How do you cover a patch of aromatic and aliphatic side chains while also satisfying the hydroxyls and charges scattered among them? That is the problem posed by this site on the Hsp90 activator from Acidomonas methanolica, and the binder here is a nanobody. Every effect on binding described below comes from a computer model's assessment of a predicted structure, so neither the structures nor the outcomes are measured.

Target sequence: MHERSATILIKAPHTVVWDALTSPSQIERYFFGTKLTTDWLIDSPMTFRGDYQGKTYEDRGTVLTFDPPTGLSYSYWSSFSGTEDLPATRLIIRYVLERFLHELNR

Starting nanobody: QVQLQESGGGLVQAGGSLRLSCAASGRTSDIPAVGWFRKAPGKEREFVAAINLILDIEYYADSVKGRFAFSRDNAKNTVYLQMNSLKPEDTAVYYCVASPFFFFGGSGGFPLVYWGQGTQVTVSS

Predicted structure:
């Protein structure tokens, strides 16, 4: 498996960042009105439904890890990828959040 | 840290073309998404275009589809937005943005991205 990762400092409260990653209403705001359906239970399906350029789409995922408020991961297949939805064509998306506290991180 | 520098703005007559550049420096090789937003006077910032660099999928606002196109130079860590058939309503300050989030695009309130300083595009009739 090939991995790519990025680490970025975000100047926002930890709860705002977590909400942006997990909240259906936030994803709807950030990604073309996409409606995420999930219960965030391990192994449960995720769907990302929306309209883009007049066409309805449904992207799919499966929750792999969910460890609020610090981490989550899921598999993801985009209907725009030009591939069939199979385990081998899915990406794994993983987020790890670290809060930096001076007194606690010494 | 990520720093973004836009260039390529200017004054052009309607029907003309401009190419915007967004050069990223610092730790940029693994950023999953880059996009453009624009702000016209009296209007809210609006989404123009985005590219998911992992899936190689391009997204365009309806108002620019068919007229604007991405290209990129990975050796220079630079993404370009070719803007053709420009109209007066394209007049705005254009901002390059970089996002650590896999899902990036759409309007409004995205406090979790890096923004460039903006480049003015003015299209005269």
């Amino acid at each position: 498996m090939h991995e790519r990762s990025a680490t970025i400092l975000i100047k926002a409260p930890h709860t705002v960042v977590w909400d942006a990653l997990t909240s259906p209403s936030q994803i709807e705001r950030y990604f073309f009105g996409t409606k995420l359906t999930t219960d965030w239970l391990i192994d449960s399906p995720m769907t990302f439904r929306g309209d883009y350029q007049g066409k309805t789409y449904e992207d799919r995922g499966t929750v792999l890890t969910f460890d609020p408020p610090t981490g989550l991961s899921y598999s993801y297949w985009s209907s725009f990828s030009g591939t069939e939805d199979l385990p081998a064509t899915r990406l794994i998306i993983r987020y790890v959040l670290e809060r930096f506290l001076h007194e606690l991180n010494r | 840290q990520v720093q973004l520098q836009e260039s390529g703005g200017g004054l052009v007559q309607a029907g003309g073309s401009l190419r915007l550049s967004c050069a990223a420096s610092g730790r940029t090789s693994d950023i999953p998404a880059v996009g453009w937003f624009r702000k016209a006077p009296g209007k809210e910032r609006e989404f123009v275009a985005a590219i998911n660099l992992i899936l190689d999928i391009e997204y365009y606002a309806d108002s620019v589809k068919g007229r604007f196109a991405f290209s990129r130079d990975n050796a220079k860590n630079t993404v370009y937005l070719q803007m053709n058939s420009l109209k007066p309503e394209d007049t705005a300050v254009y901002y390059c943005v970089a996002s650590p989030f896999f899902f990036f695009g759409g309007s409004g309130g995205f406090p979790l991205v890096y923004w460039g300083q903006g480049t003015q595009v003015t299209v005269s009739s």

Numbering runs sequentially along each chain, with no antibody scheme applied. At the start, the nanobody's CDR3 lays F101, F102, F103, F110 and L112 across target helices and strands, including L21, Y30, Y76 and I93. CDR2 reaches the target's F32, Y52 and F80, while D30 in CDR1 forms a salt bridge with the target's R4. Each variant is made from the running best and compared with it.

The first variant combines F101L and F104L in CDR3, and computed binding goes down. The binder's F101 lies against the target's L21 and Y95; leucine keeps L21 but trades Y95 for F31. Position 104 only grazes the target with either side chain. Elsewhere, the binder's I54, Y59 and F103 lose contact with the target's R4, F31 and Y74, respectively. Looser packing may be the cause, though it cannot be assigned to either replacement, and both are dropped.

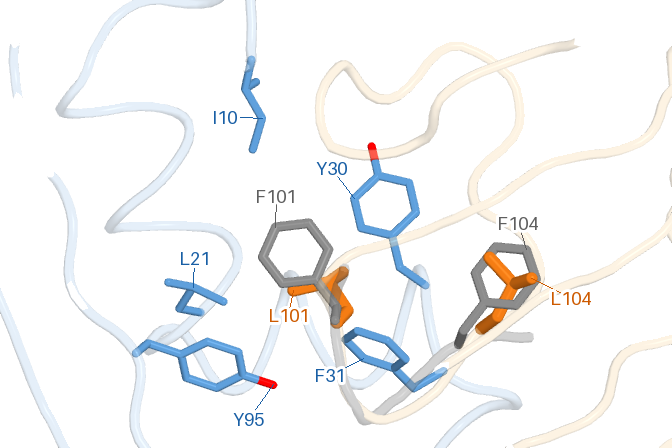
F101L and F104L near the target's L21, Y30, F31 and Y95, with old side chains in gray, new ones in orange and target residues in blue. These views use one predicted model apiece and draw its polar contacts as dashes; some don't hold up in repeat predictions, and the text doesn't count them.

With I57R in CDR2, the modelled interface improves. The isoleucine touches only the target's F80. Arginine retains that contact, lies against Y52, and adds a salt bridge to the target's D59 and a hydrogen bond to its S78. This plausibly suits a spot where rings and polar groups sit together, since arginine offers a long nonpolar stem and a charged tip. A few nearby contacts are lost, including the packing of the binder's I54, but I57R enters the running best.

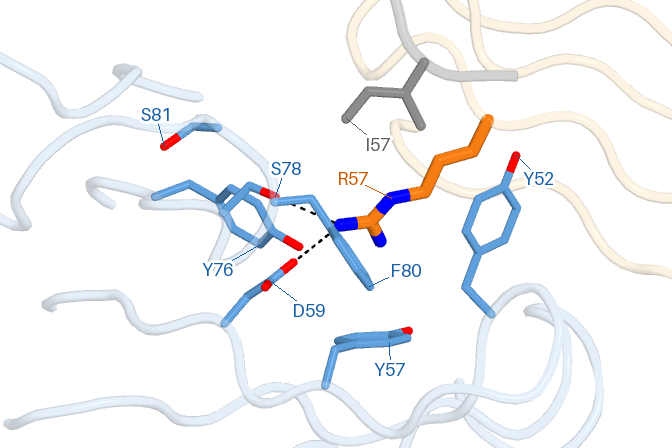
I57R among the target's Y52, D59, S78 and F80.

D30N in CDR1 is predicted to be harmless. In the running best, the aspartate simply rests against the target's R4, and asparagine does the same. The binder's T28 gains a hydrogen bond to the backbone of the target's S5. The negative charge seems dispensable here, but with no overall gain, the aspartate stays.

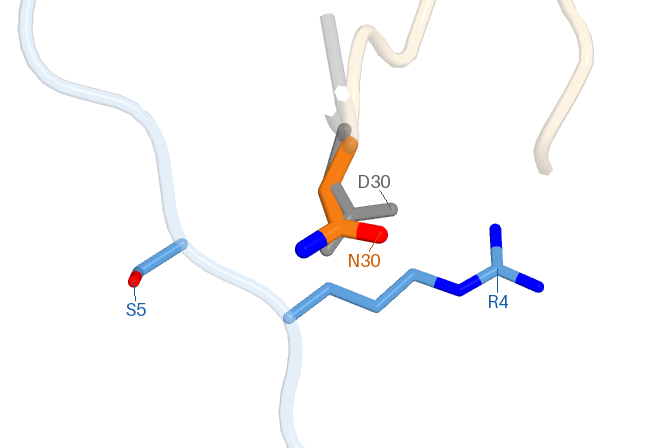
D30N beside the target's R4 and S5.

Pairing I54V in CDR2 with Y114N in CDR3 leaves computed binding about level. Position 54 just brushes the target's L91 before and after. At 114, the tyrosine's packing against the target's I8 gives way to a hydrogen bond from asparagine to the backbone of L9, and the binder's F103 shifts from the target's Y76 to I27. These exchanges may roughly cancel, and neither replacement is kept.

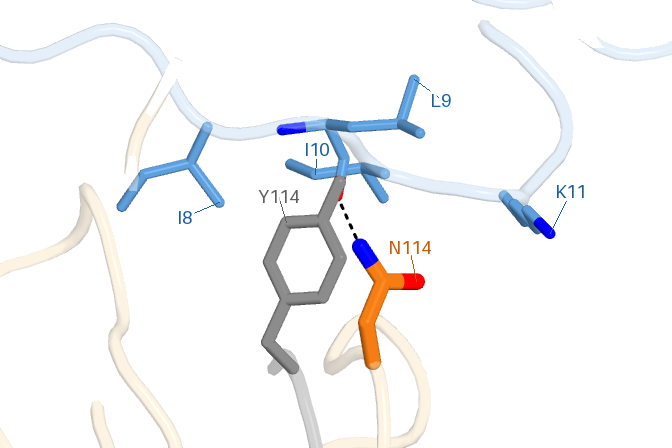
Y114N alongside the target's I8, L9, I10 and K11.

The variant with G105L in CDR3 is about as likely to bind as the running best, by the model. Glycine makes a backbone-to-backbone hydrogen bond with the target's Y30. Leucine loses that bond and only skims Y30 and F32, so its added hydrophobic surface apparently finds little use. It is not carried forward.

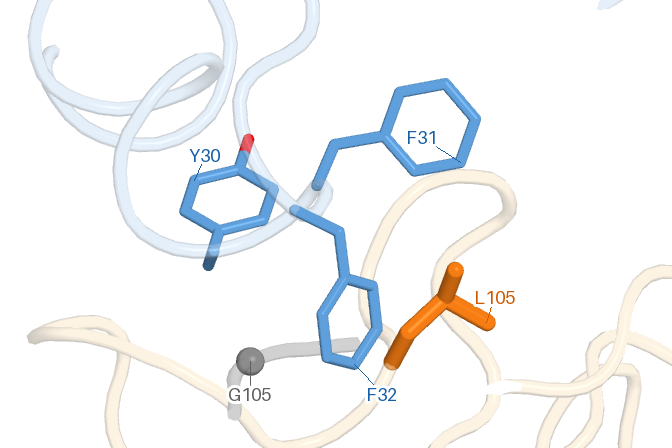
G105L near the target's Y30, F31 and F32, with the old binder laid onto the new pose.

For E58D in CDR2, the modelled interface holds steady. The backbone at this binder position hydrogen-bonds to the target's Y52 in both versions. The shorter aspartate adds a further hydrogen bond to Y52, which brings no evident benefit, and glutamate remains.

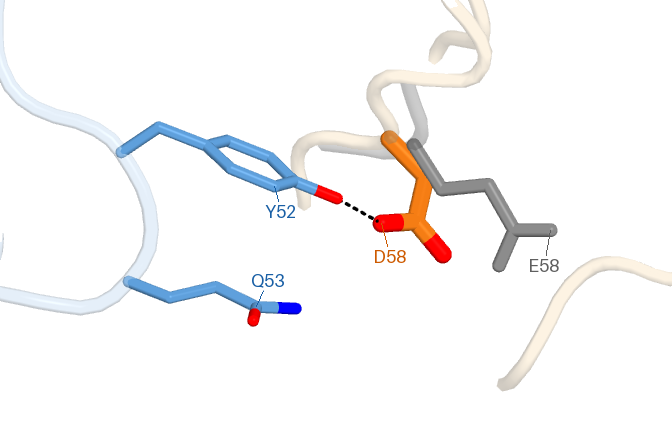
E58D next to the target's Y52 and Q53.

Together, F102Y and L112M in CDR3 are predicted to be harmful. The binder's F102 packs against the target's Y76, L91 and I93. Tyrosine keeps I93 and the backbone hydrogen bond to Y95, and now leans on Y95, but leaves Y76 and L91. Meanwhile, the binder's L112 covers the target's I10, V16, V17 and A20, of which methionine retains only A20. Both positions give up hydrophobic packing, so either could be responsible, and the pair is discarded.

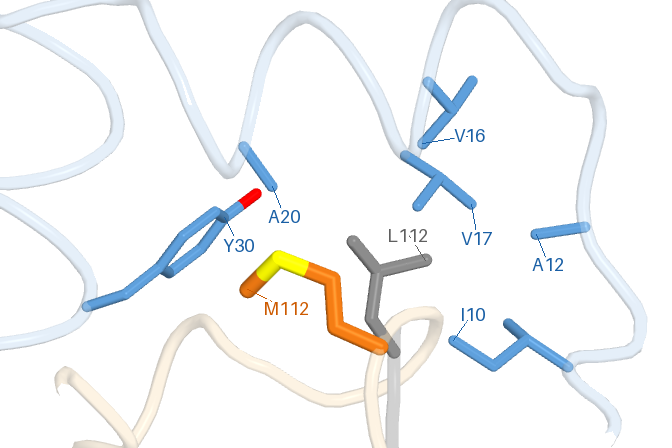
L112M facing the target's I10, V16, V17 and A20.

Computed binding is essentially unchanged by D30S in CDR1 with F104L in CDR3. Serine rests on the target's R4 as aspartate does, and position 104 remains at the fringe of the interface. The binder's R27 and S29 gain backbone hydrogen bonds with the target's T7 and S5, while its F103 loses Y76. Neither replaced side chain looks essential, and the running best stands.

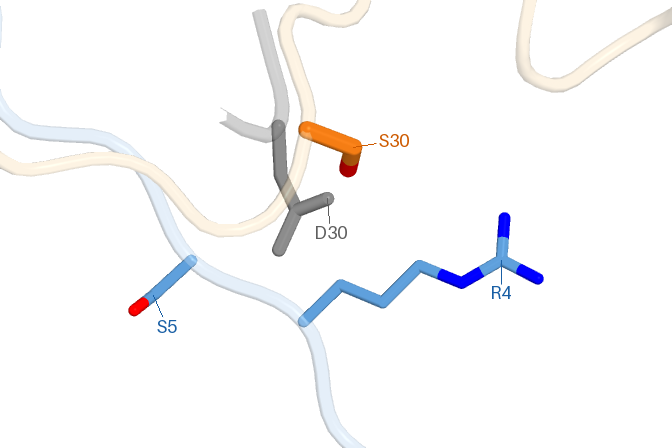
D30S close to the target's R4 and S5.

Next come F101L and F104I, which together are predicted to be harmless. The binder's F101 now contacts the target's L21, F31 and Y95, whereas leucine reaches only L21. Isoleucine at 104 makes only glancing contact, and the binder's Y114 loses the target's I8. The contacts do not explain why this pair is tolerated when the similar first variant is not, although the background now includes I57R. Both phenylalanines stay.

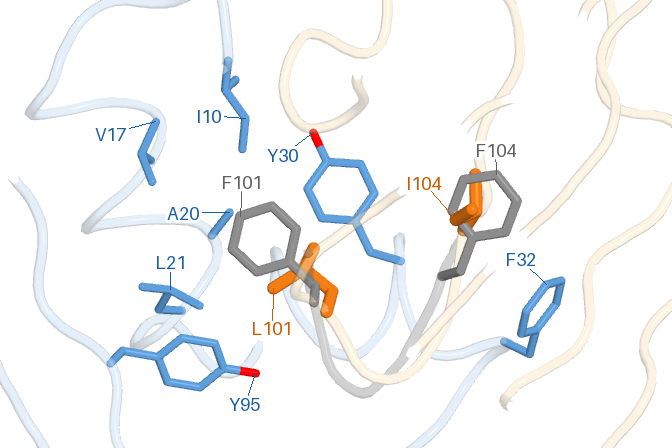
F101L and F104I near the target's L21, Y30, F32 and Y95.

G105S makes no appreciable difference to the modelled interface. In place of glycine's backbone bond, serine hydrogen-bonds to the backbone of the target's Y30 and sits against Y30 and F31. The binder's S107 also picks up Y30. One polar link has largely substituted for another, which may explain the tie, and glycine is retained.

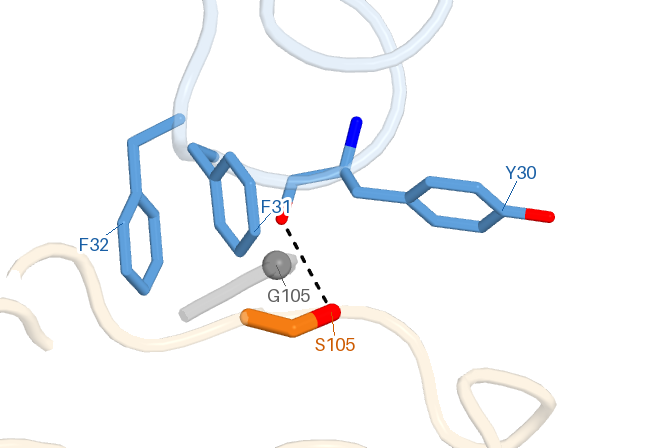
G105S against the target's Y30, F31 and F32.

With F103G and G108D, both in CDR3, computed binding goes up sharply. The binder's F103 packs against the target's F31 and Y76, while glycine merely brushes Y30 and F32. Position 108 has no consistent target contact in either form. The gains appear elsewhere: the binder's A50 meets the target's F32, L55 meets F31, and the backbone of P100 hydrogen-bonds to Y95, although L112 loses V17. Removing the ring may let the surrounding loops settle closer, but the aspartate could also contribute through loop shape. Both replacements join the running best.

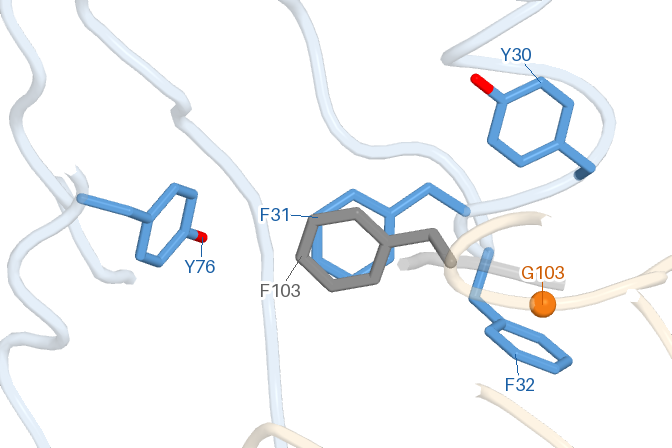
F103G with the target's Y30, F31, F32 and Y76.

On this new background, D30N leaves computed binding much where it is. Aspartate contacts the target's R4, while asparagine only grazes A6. Even giving up that contact costs nothing apparent, which suggests a peripheral position. The replacement is not adopted.

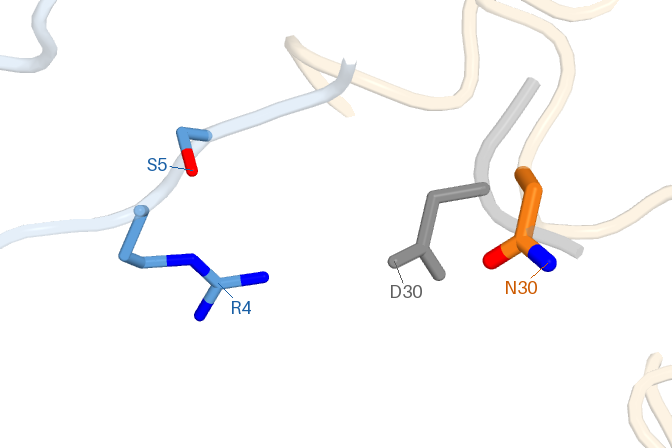
D30N in the vicinity of the target's R4 and S5.

The G103R variant is far less likely to bind, by the model. Where glycine hardly meets the target, arginine packs against its F31, T34 and F48 and hydrogen-bonds to its T34, Y57 and Y76. The binder's F102 and L112 also regain contacts. However, the A50, L55 and P100 contacts that arrived with F103G and G108D all disappear. Since D108 is still present, this comparison isolates position 103. A large side chain probably obstructs the closer fit, and arginine may also pay for burying a charge without an acidic partner. Glycine stays.

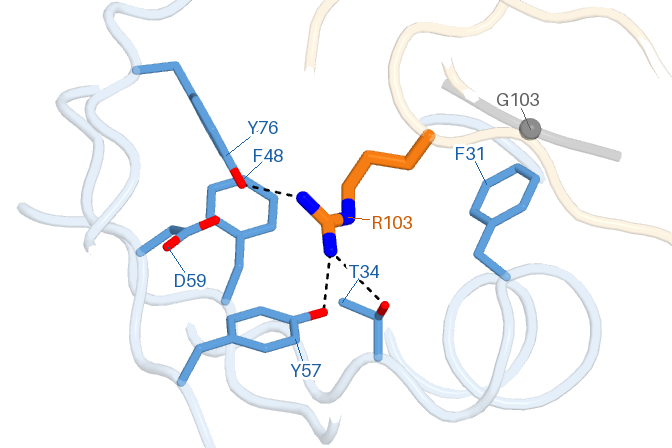
G103R among the target's F31, T34, F48, Y57 and Y76, with the old binder laid onto the new pose.

When Y59I in CDR2 is combined with F101Y in CDR3, the modelled interface deteriorates severely. In the running best, the binder's Y59 lies against the target's F32 and Y52, and F101 sits among A20, L21 and Y30. The model cannot place the variant with confidence, so its new contacts are unknown. Losing a ring at 59 or bringing a hydroxyl into the largely nonpolar surroundings of 101 could each do damage. Neither is carried forward.

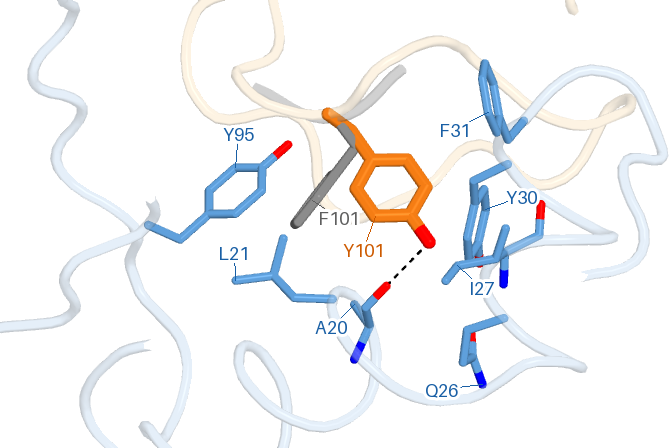
F101Y near the target's A20, L21, Y30 and F31.

G105Q is predicted to be helpful. Glycine's backbone bond with the target's Y30 is replaced by glutamine packing against Y30 and F32, and the binder's P111 gains A20 and Y30. The binder's T28, F102 and F110 lose contact with the target's A6, Y76 and A20, respectively. A long, flexible side chain may cover the rings while leaving its amide exposed to water. Leucine and serine were tested before F103G and G108D, so the background may matter too. G105Q becomes part of the running best.

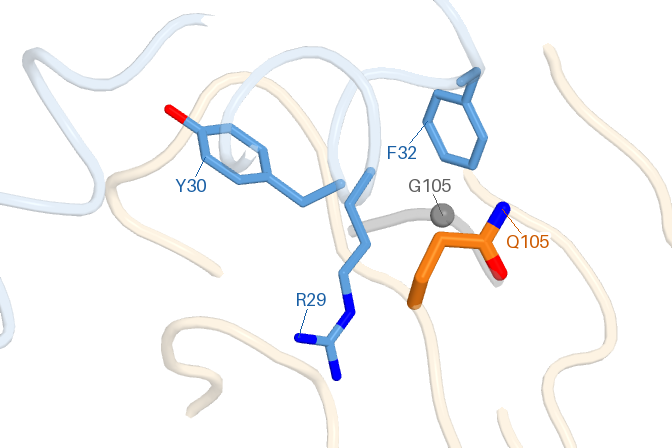
G105Q beside the target's R29, Y30 and F32.

Retesting E58D leaves computed binding about the same. As before, aspartate preserves the backbone hydrogen bond to the target's Y52 and adds another bond to that residue, without a net gain. Glutamate stays.

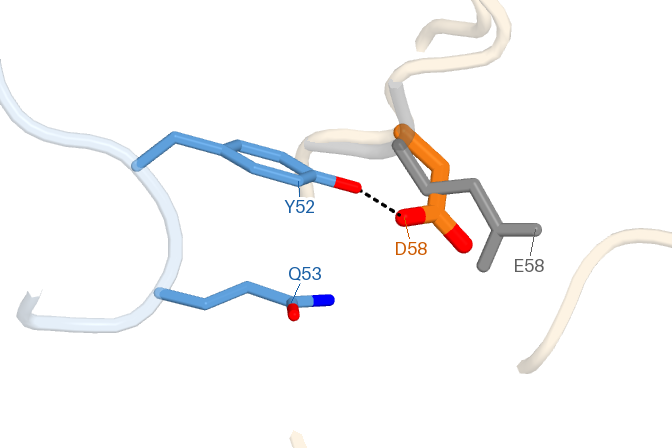
E58D with the target's Y52 and Q53.

The best design overall carries I57R, F103G, G105Q and G108D. It has a confidently predicted interface and is far more likely to bind than the starting nanobody, by the model.

Final nanobody: QVQLQESGGGLVQAGGSLRLSCAASGRTSDIPAVGWFRKAPGKEREFVAAINLILDREYYADSVKGRFAFSRDNAKNTVYLQMNSLKPEDTAVYYCVASPFFGFQGSDGFPLVYWGQGTQVTVSS

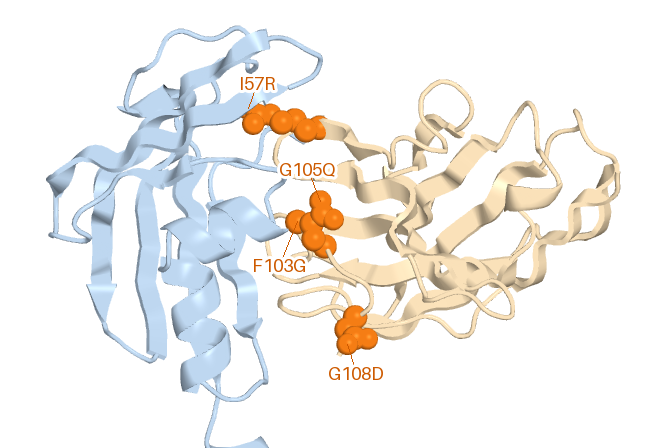
The whole final complex, with the target in pale blue, the binder in pale orange and side chains that differ from the start as orange spheres.

For this target, the predictions favor hydrophobic coverage from CDR3. The binder's F101 sits on the target's V17, A20, L21 and Y30, F102 on F31 and I93, and F110 and P111 around Y30. In CDR2, L55 covers the target's F31 and Y76, and Y59 covers F32 and Y52. The clearest polar preference is arginine at binder position 57, where it can lie against rings and reach the target's D59 and S78.

The predictions also favor glycine at binder position 103, tested alongside D108, and glutamine at 105 on that background. Avoid bulk at 103, even when it offers attractive hydrogen bonds. Be cautious about tyrosine at 101 or 102 and about replacing Y59 or L112, remembering that those setbacks come from paired replacements. Binder positions 30, 54, 58, 104 and 114 each tolerate a change, but none offers a predicted gain.